# Designing a minibinder for Nostoc TerB

The target is the tellurite resistance protein TerB from Nostoc.

Target sequence: MLQLILWHRLQPSINPTSTTTVEFTSIEQIWPDSLLVLSVIARVGHSQPDASTEDIAYAFRSGVFRLPKAGEQEKPEIPLSCNFTELKKSIERLRLATPELKQAIVDACAHTVLLDHKVTPSEGDLLRAIAMTLDCPIPPFLNPQPGVSKQKQPYPKRS

Starting binder sequence: SNSLFVILMALLARLAAPRLAKRKGRKEEFEKLEKEFDEAEEKSEEELEKAARKFLRFVRELQ

Computed backbone of the complex, before any changes:
Amino acid sequence: MLQLILWHRLQPSINPTSTTTVEFTSIEQIWPDSLLVLSVIARVGHSQPDASTEDIAYAFRSGVFRLPKAGEQEKPEIPLSCNFTELKKSIERLRLATPELKQAIVDACAHTVLLDHKVTPSEGDLLRAIAMTLDCPIPPFLNPQPGVSKQKQPYPKRS
Amino acid sequence: SNSLFVILMALLARLAAPRLAKRKGRKEEFEKLEKEFDEAEEKSEEELEKAARKFLRFVRELQ
Repeated sequence: MLQLILWHRLQPSINPTSTTTVEFTSIEQIWPDSLLVLSVIARVGHSQPDASTEDIAYAFRSGVFRLPKAGEQEKPEIPLSCNFTELKKSIERLRLATPELKQAIVDACAHTVLLDHKVTPSEGDLLRAIAMTLDCPIPPFLNPQPGVSKQKQPYPKRS
Repeated sequence: SNSLFVILMALLARLAAPRLAKRKGRKEEFEKLEKEFDEAEEKSEEELEKAARKFLRFVRELQ
């Protein structure tokens, strides 16, 4: 049984002066990495036994269309295959993108997950994990983690 | 449960949690578990899922 992780508590200490290295400033530099992450998100979000390959591909394409400059990029119709070494390297590269690009990636992941139905607890955890890994705010439409958090109305005025 | 989900979650936690592990004085154990995860990746998906679940338990316990 997977134990719940309180993703918001993994929040890194971030220097406000932006001493974090930014290596990627355009979507073209990280387009392959973005496709790879969305490919995996589409598969994970649609892993129930009755999900078809067409459902997964549609979810993937929905996320790809949310990426910046999607109309100008070469877009595969089906999710990419990858091993976990490749996935890890791509996520490490995405962490070196500008905050705006990181937010665009999180938005695209959310669209891939939300495609057909209400966000499940597992999908919510996945989106929280992606957001925190990319140093993005946790999407506000996500419910508190089930069975772990108390109801919490106040939110930080500053993230 | 979906083994791909668990493996992805462990990978994300691995990238998000190093500062927490260091702050809690558990950096060496974190690095050991990372190496186990890398080694399992070369073996099989079953071994990778097993390493991922062990890693997620460690991260949960850090909190």

Every structure and every shift in binding described here comes from computation rather than experiment.

## Around the first helix and its neighbours

Might the A17E and R60N double mutant be expected to bind the target more poorly?

Result: Yes, poorer binding is expected, so the starting design stays. Binder position 17 rests against target Leu10 as either alanine or glutamate. Binder Arg60 lies along target Gln3 and Leu4, whereas the shorter Asn60 only grazes Gln3 and Leu6, and binder Gln63 loses its hydrogen bond to the Leu6 backbone. This loosening may explain the decline, though neither swap is tested alone.

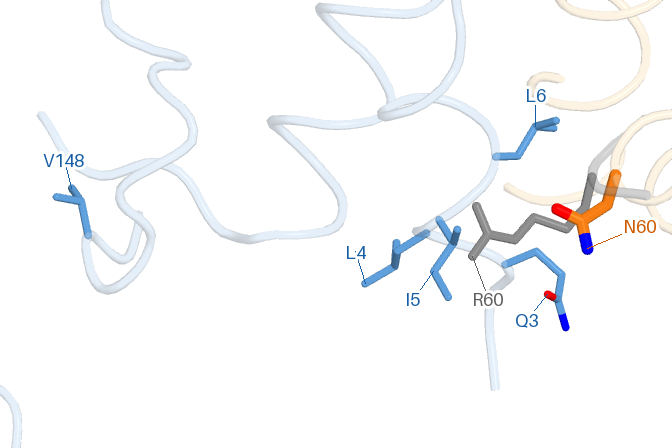
R60N beside target Gln3, Leu4, Ile5 and Leu6, with the old side chain gray, the new one orange and target residues blue. In every panel, a dashed line is a polar contact in that particular model; some don't hold up in repeat predictions, and the text doesn't count them.

True or false: E41D weakens predicted binding.

Result: False, predicted binding strengthens, and E41D is carried forward. In the binder's second helix, Asp41 keeps the glutamate's contact with target Phe84 and a hydrogen bond to Thr85, but gives up the bond to that threonine's backbone. The contacts do not explain why the shorter acid does better.

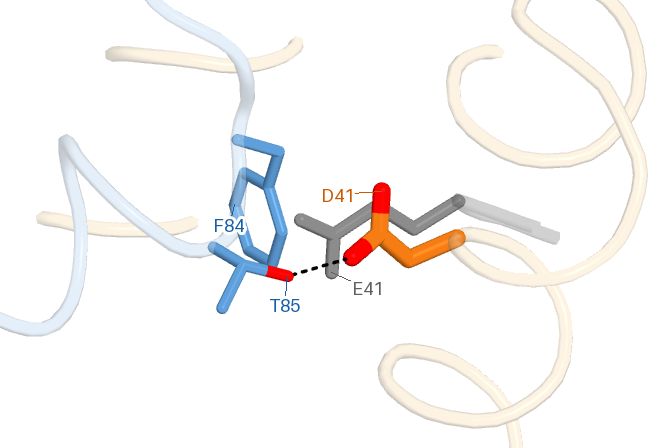
E41D beside target Phe84 and Thr85.

Say whether A13Y together with D38E raises predicted binding.

Result: It doesn't; it lowers it sharply in the model, and both swaps are dropped. The binder's small Ala13 sits against target Trp7, but Tyr13 meets Ala129 and Met132 instead. The binder shifts, and its Met9 and Leu12 also lose Trp7. Crowding by the ring is plausible, but D38E may share the blame, although Glu38 only brushes target Lys88.

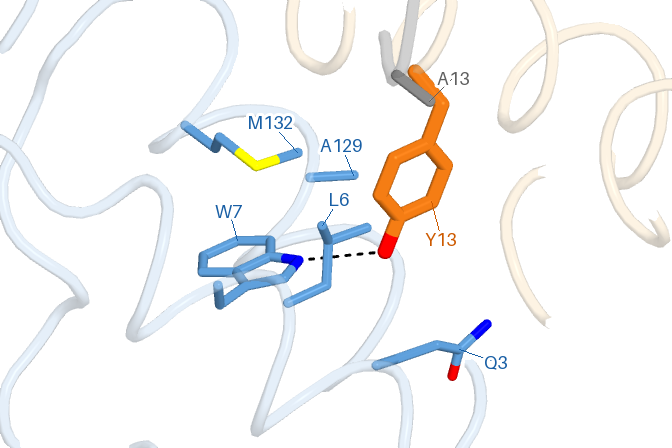
A13Y with target Trp7, Ala129 and Met132.

Is the V59E mutant predicted to bind more tightly than the best design so far?

Result: No, predicted binding is far weaker. Val59, in the binder's third helix, lightly touches target Leu10, while Glu59 lies against target Leu6, whose backbone loses its hydrogen bond from binder Gln63. A charged group probably suits these greasy leucines poorly.

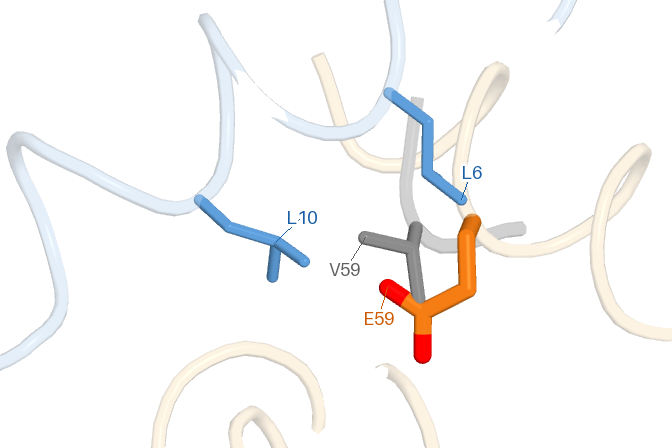
V59E near target Leu6 and Leu10.

Does L15K weaken or strengthen the binder's modelled grip?

Result: It weakens the modelled grip greatly. Binder Leu15, in the first helix, nestles among target Ile91, Arg95 and Thr133. The mutant cannot be placed reliably on the target, so its contacts are unknown. Lysine would presumably bring a positive charge into a partly nonpolar site beside the already positive Arg95.

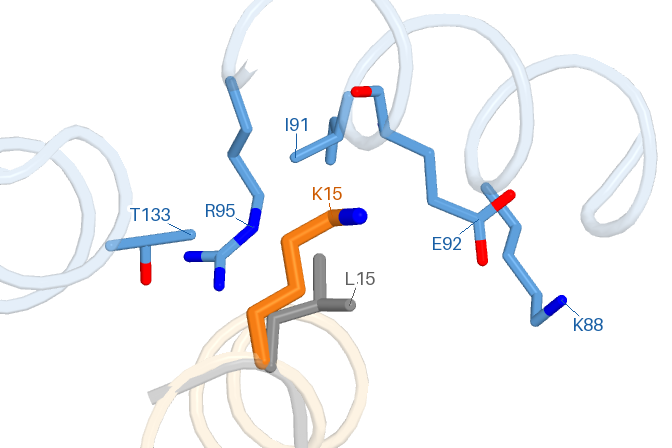
L15K laid onto the earlier design's pose, with target Lys88, Ile91, Glu92, Arg95 and Thr133.

## Target Phe84 and the binder's amino terminus

Might D41H with L48R be expected to bind more poorly?

Result: Yes, much poorer binding is expected. Binder Asp41 and Leu48 both touch target Phe84, and Asp41 hydrogen-bonds to Thr85. With both replaced, no dependable complex emerges. Trading leucine for a long, charged side chain could spoil the fit around the ring, but the two effects cannot be separated.

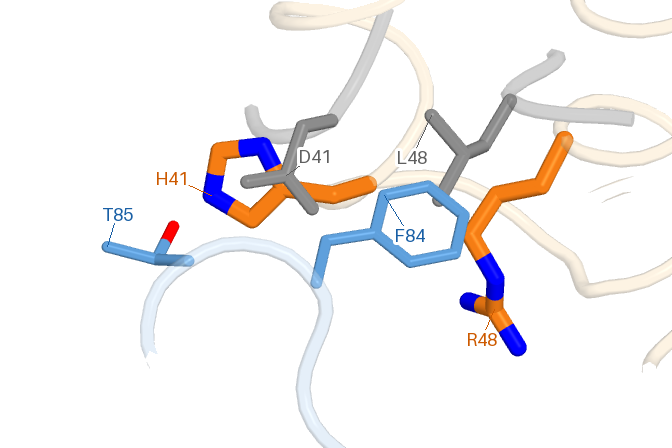
D41H and L48R beside target Phe84 and Thr85.

True or false: I7A makes for a weaker binder in the model.

Result: False, it is predicted to bind more strongly, and I7A joins E41D. Binder position 7 touches target Phe84 before and after. With alanine there, binder Leu4 also reaches Phe84 and binder Leu8 gains target Val44, although a few other contacts lapse. The smaller side chain may let the helix settle more comfortably, and alanine also favors helical structure.

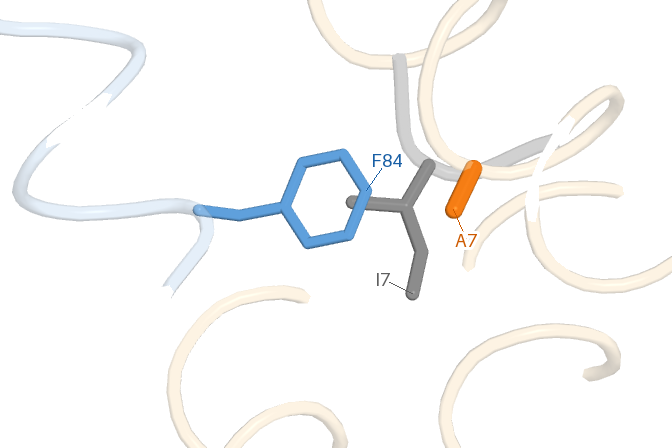
I7A beside target Phe84.

Say whether L48F raises predicted binding.

Result: It doesn't; predicted binding falls steeply. Binder Leu48 leans on target Phe84, and the mutant has no trustworthy bound arrangement. Two aromatic rings can pair well, but this spot may lack room for a second one.

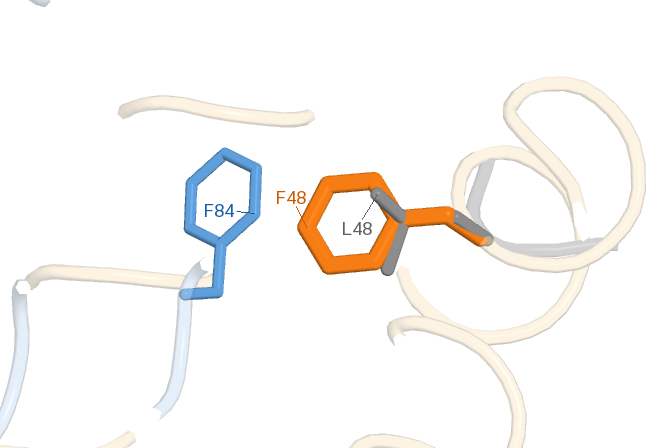
L48F overlaid on the earlier design's pose, with target Phe84.

Should the S1N mutant be expected to bind more tightly than the best design so far?

Result: No, weaker binding is expected. Binder Ser1 touches target Ser47 and hydrogen-bonds to its backbone, while Asn1 makes no lasting contact. Both are polar, so serine's advantage may lie in its shorter reach.

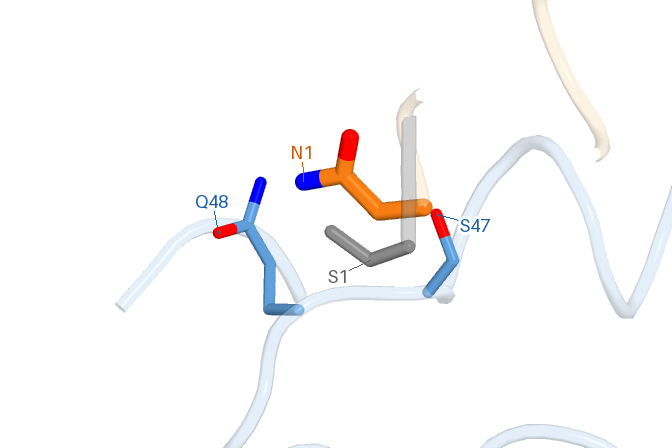
S1N near target Ser47 and Gln48.

## The middle of the first helix and binder Asp38

Does combining M9L and L12Y weaken or strengthen the predicted grip?

Result: It weakens the predicted grip severely. Binder Met9 contacts target Trp7, Asp125, Leu126 and Ala129, while binder Leu12 fits among Trp7, Ala129, Ile130 and Thr133. The mutant finds no convincing placement. Tyrosine may be too bulky here, or branched leucine may fail to follow methionine's flexible path; either could be responsible.

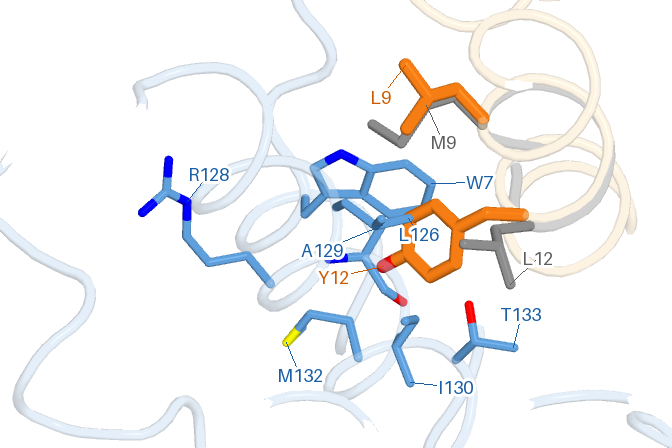
M9L and L12Y laid onto the earlier design's pose, with target Trp7, Leu126, Ala129, Ile130 and Thr133.

Might L11A with D38S be expected to bind more poorly?

Result: Yes, far poorer binding is expected. Binder Leu11 spans target Phe84, Leu87 and Lys88, but Ala11 reaches only Phe84, and binder Leu4 loses contacts too. Binder Asp38 merely skims target Thr85, and Ser38 holds no steady contact. Lost nonpolar packing is a tempting explanation, but this mutant does not isolate it.

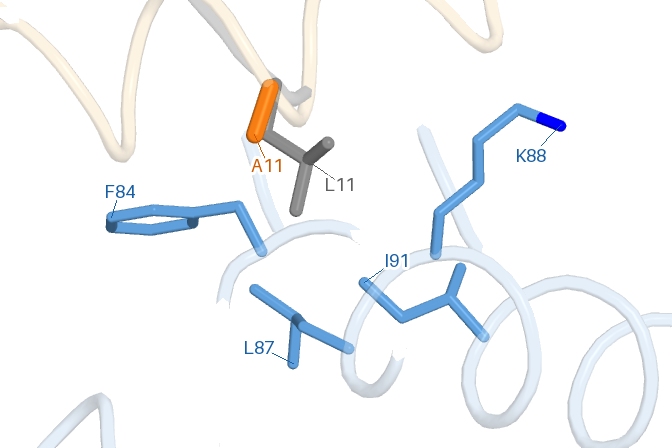
L11A with target Phe84, Leu87, Lys88 and Ile91.

True or false: D38A alone weakens predicted binding.

Result: True, predicted binding becomes much weaker, with no reliable docked structure. The faint contact between binder Asp38 and target Thr85 does not explain so large a loss. It also shows why the earlier double mutants that replace Asp38 cannot be blamed simply on A13Y or L11A.

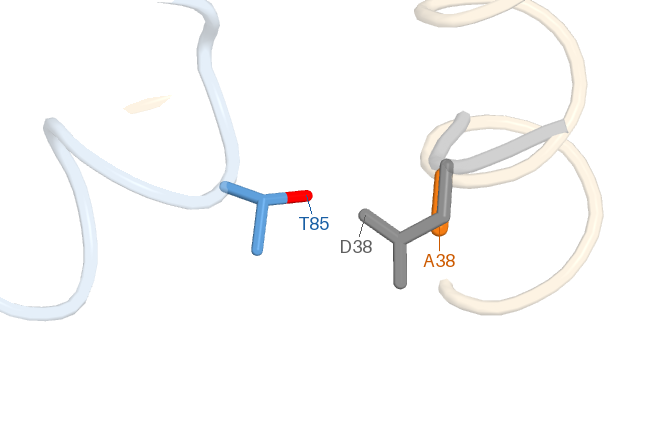
D38A overlaid on the earlier design's pose, with target Thr85.

## Along the first helix's binding face

Say whether F5Y together with A16Q raises predicted binding.

Result: It does, in the model, and both swaps enter the best design so far. Binder Tyr5 keeps phenylalanine's contacts with target Val44 and Ser122 and adds a hydrogen bond to the Ser122 backbone. Where binder Ala16 hardly reaches the target, Gln16 lies against Leu10, Met132 and Thr133 and hydrogen-bonds to Gln11 and Thr133. Either swap, or both, could supply the gain.

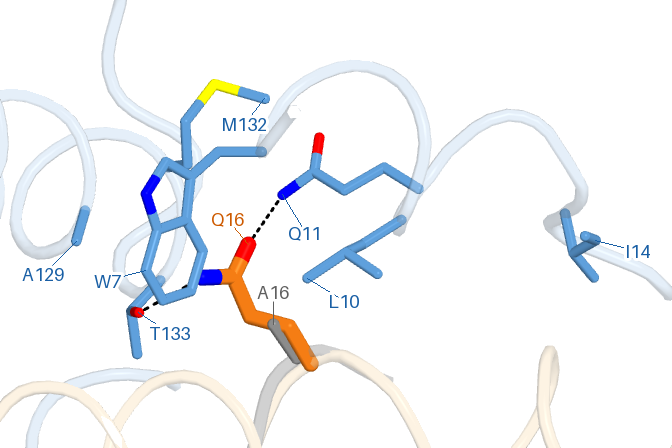
A16Q with target Leu10, Gln11, Met132 and Thr133.

Is the L8F mutant computed to bind more tightly than the best design so far?

Result: No, computed binding is essentially unchanged, and Leu8 stays. Binder Phe8 keeps target Val40 and Leu126, trading Val44 and Phe84 for Ile41, Leu87 and Ile91, while binder Tyr5 loses its hydrogen bond. This hydrophobic patch seems to accept either side chain, with gains and losses perhaps cancelling.

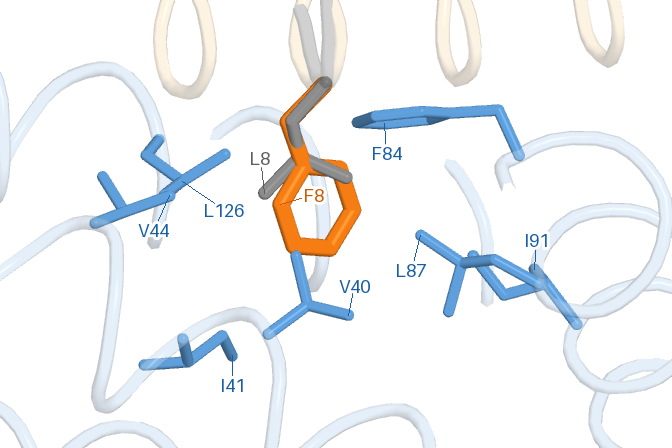
L8F among target Val40, Ile41, Val44, Phe84, Leu87, Ile91 and Leu126.

Would you expect Q16M to weaken or strengthen the grip?

Result: Neither; the predicted grip is about the same, and Gln16 stays. Binder Met16 gives up glutamine's hydrogen bonds but still covers target Leu10, Met132 and Thr133, and adds Trp7. Extra nonpolar contact can apparently stand in for those bonds.

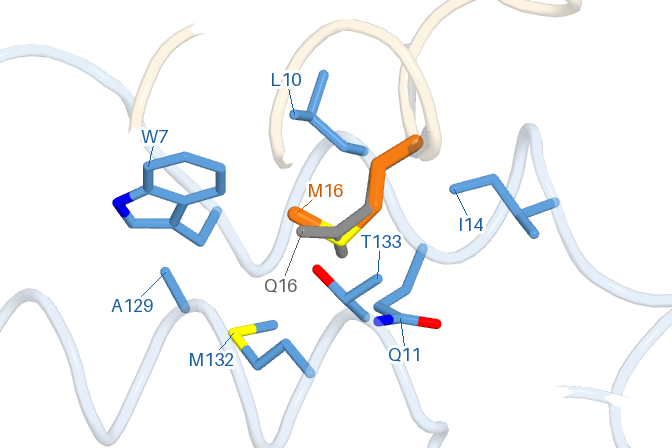
Q16M with target Trp7, Leu10, Gln11, Met132 and Thr133.

Might the L11E mutant be expected to bind more poorly?

Result: Yes, poorer binding is expected. Binder Glu11 still touches target Phe84 and Lys88, but loses Leu87 and sits close to the negative Glu92. Repulsion and lost hydrophobic contact probably outweigh a new salt bridge from binder Arg14 to that same Glu92.

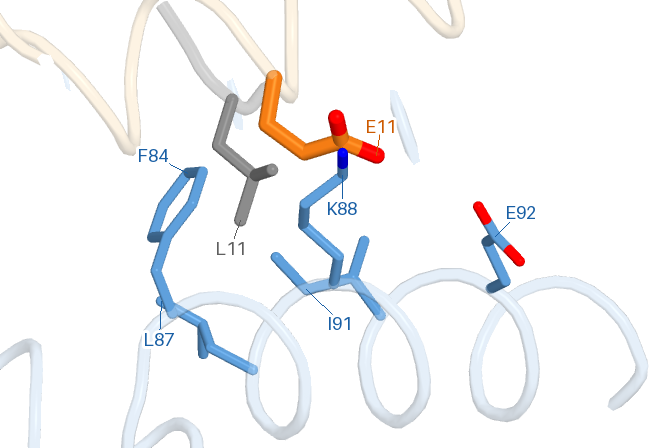
L11E with target Phe84, Leu87, Lys88 and Glu92.

True or false: L11V makes the design a weaker binder in the model.

Result: False; predicted binding barely shifts, and Leu11 is retained. Like glutamate, binder Val11 keeps target Phe84 and Lys88 and loses Leu87. That comparison suggests that glutamate's charge, more than the missing Leu87 contact, accounts for the cost of L11E.

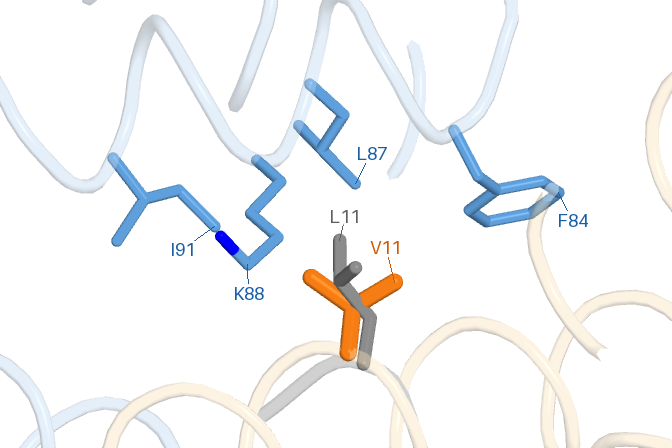
L11V with target Phe84, Leu87, Lys88 and Ile91.

## The interface as a whole

The best design overall carries F5Y, I7A, A16Q and E41D. It is predicted to bind far better than the starting design, and its interface is modelled with confidence.

Final binder sequence: SNSLYVALMALLARLQAPRLAKRKGRKEEFEKLEKEFDEADEKSEEELEKAARKFLRFVRELQ

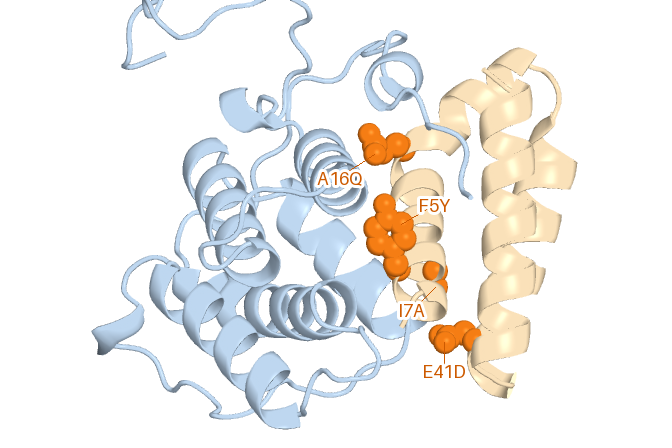
The whole final complex, with the target pale blue, the binder pale orange and the side chains changed by F5Y, I7A, A16Q and E41D as orange spheres.

The predictions favor a binder whose first helix presents a hydrophobic face. Its Leu4 and Leu8 cover the area around target Val44, Met9 and Leu12 meet target Trp7 and Ala129, and Leu11 and Leu15 follow the target helix bearing Leu87 and Ile91. Phenylalanine is tolerated at binder position 8, and valine at 11. Around target Phe84, the favored binder residues are a small Ala7, a short acidic Asp41 and an aliphatic Leu48. Tyr5 paired with a long, uncharged residue at 16, glutamine or methionine, also does well.

The predictions argue against lysine at binder position 15, glutamate at 11 or 59, phenylalanine at 48 and asparagine at 1. Tyrosine at 12 or 13 is suspect, though each appears only in a double mutant. They also favor keeping binder Asp38: it scarcely touches the target in the later designs, yet every mutant that replaces it fares far worse.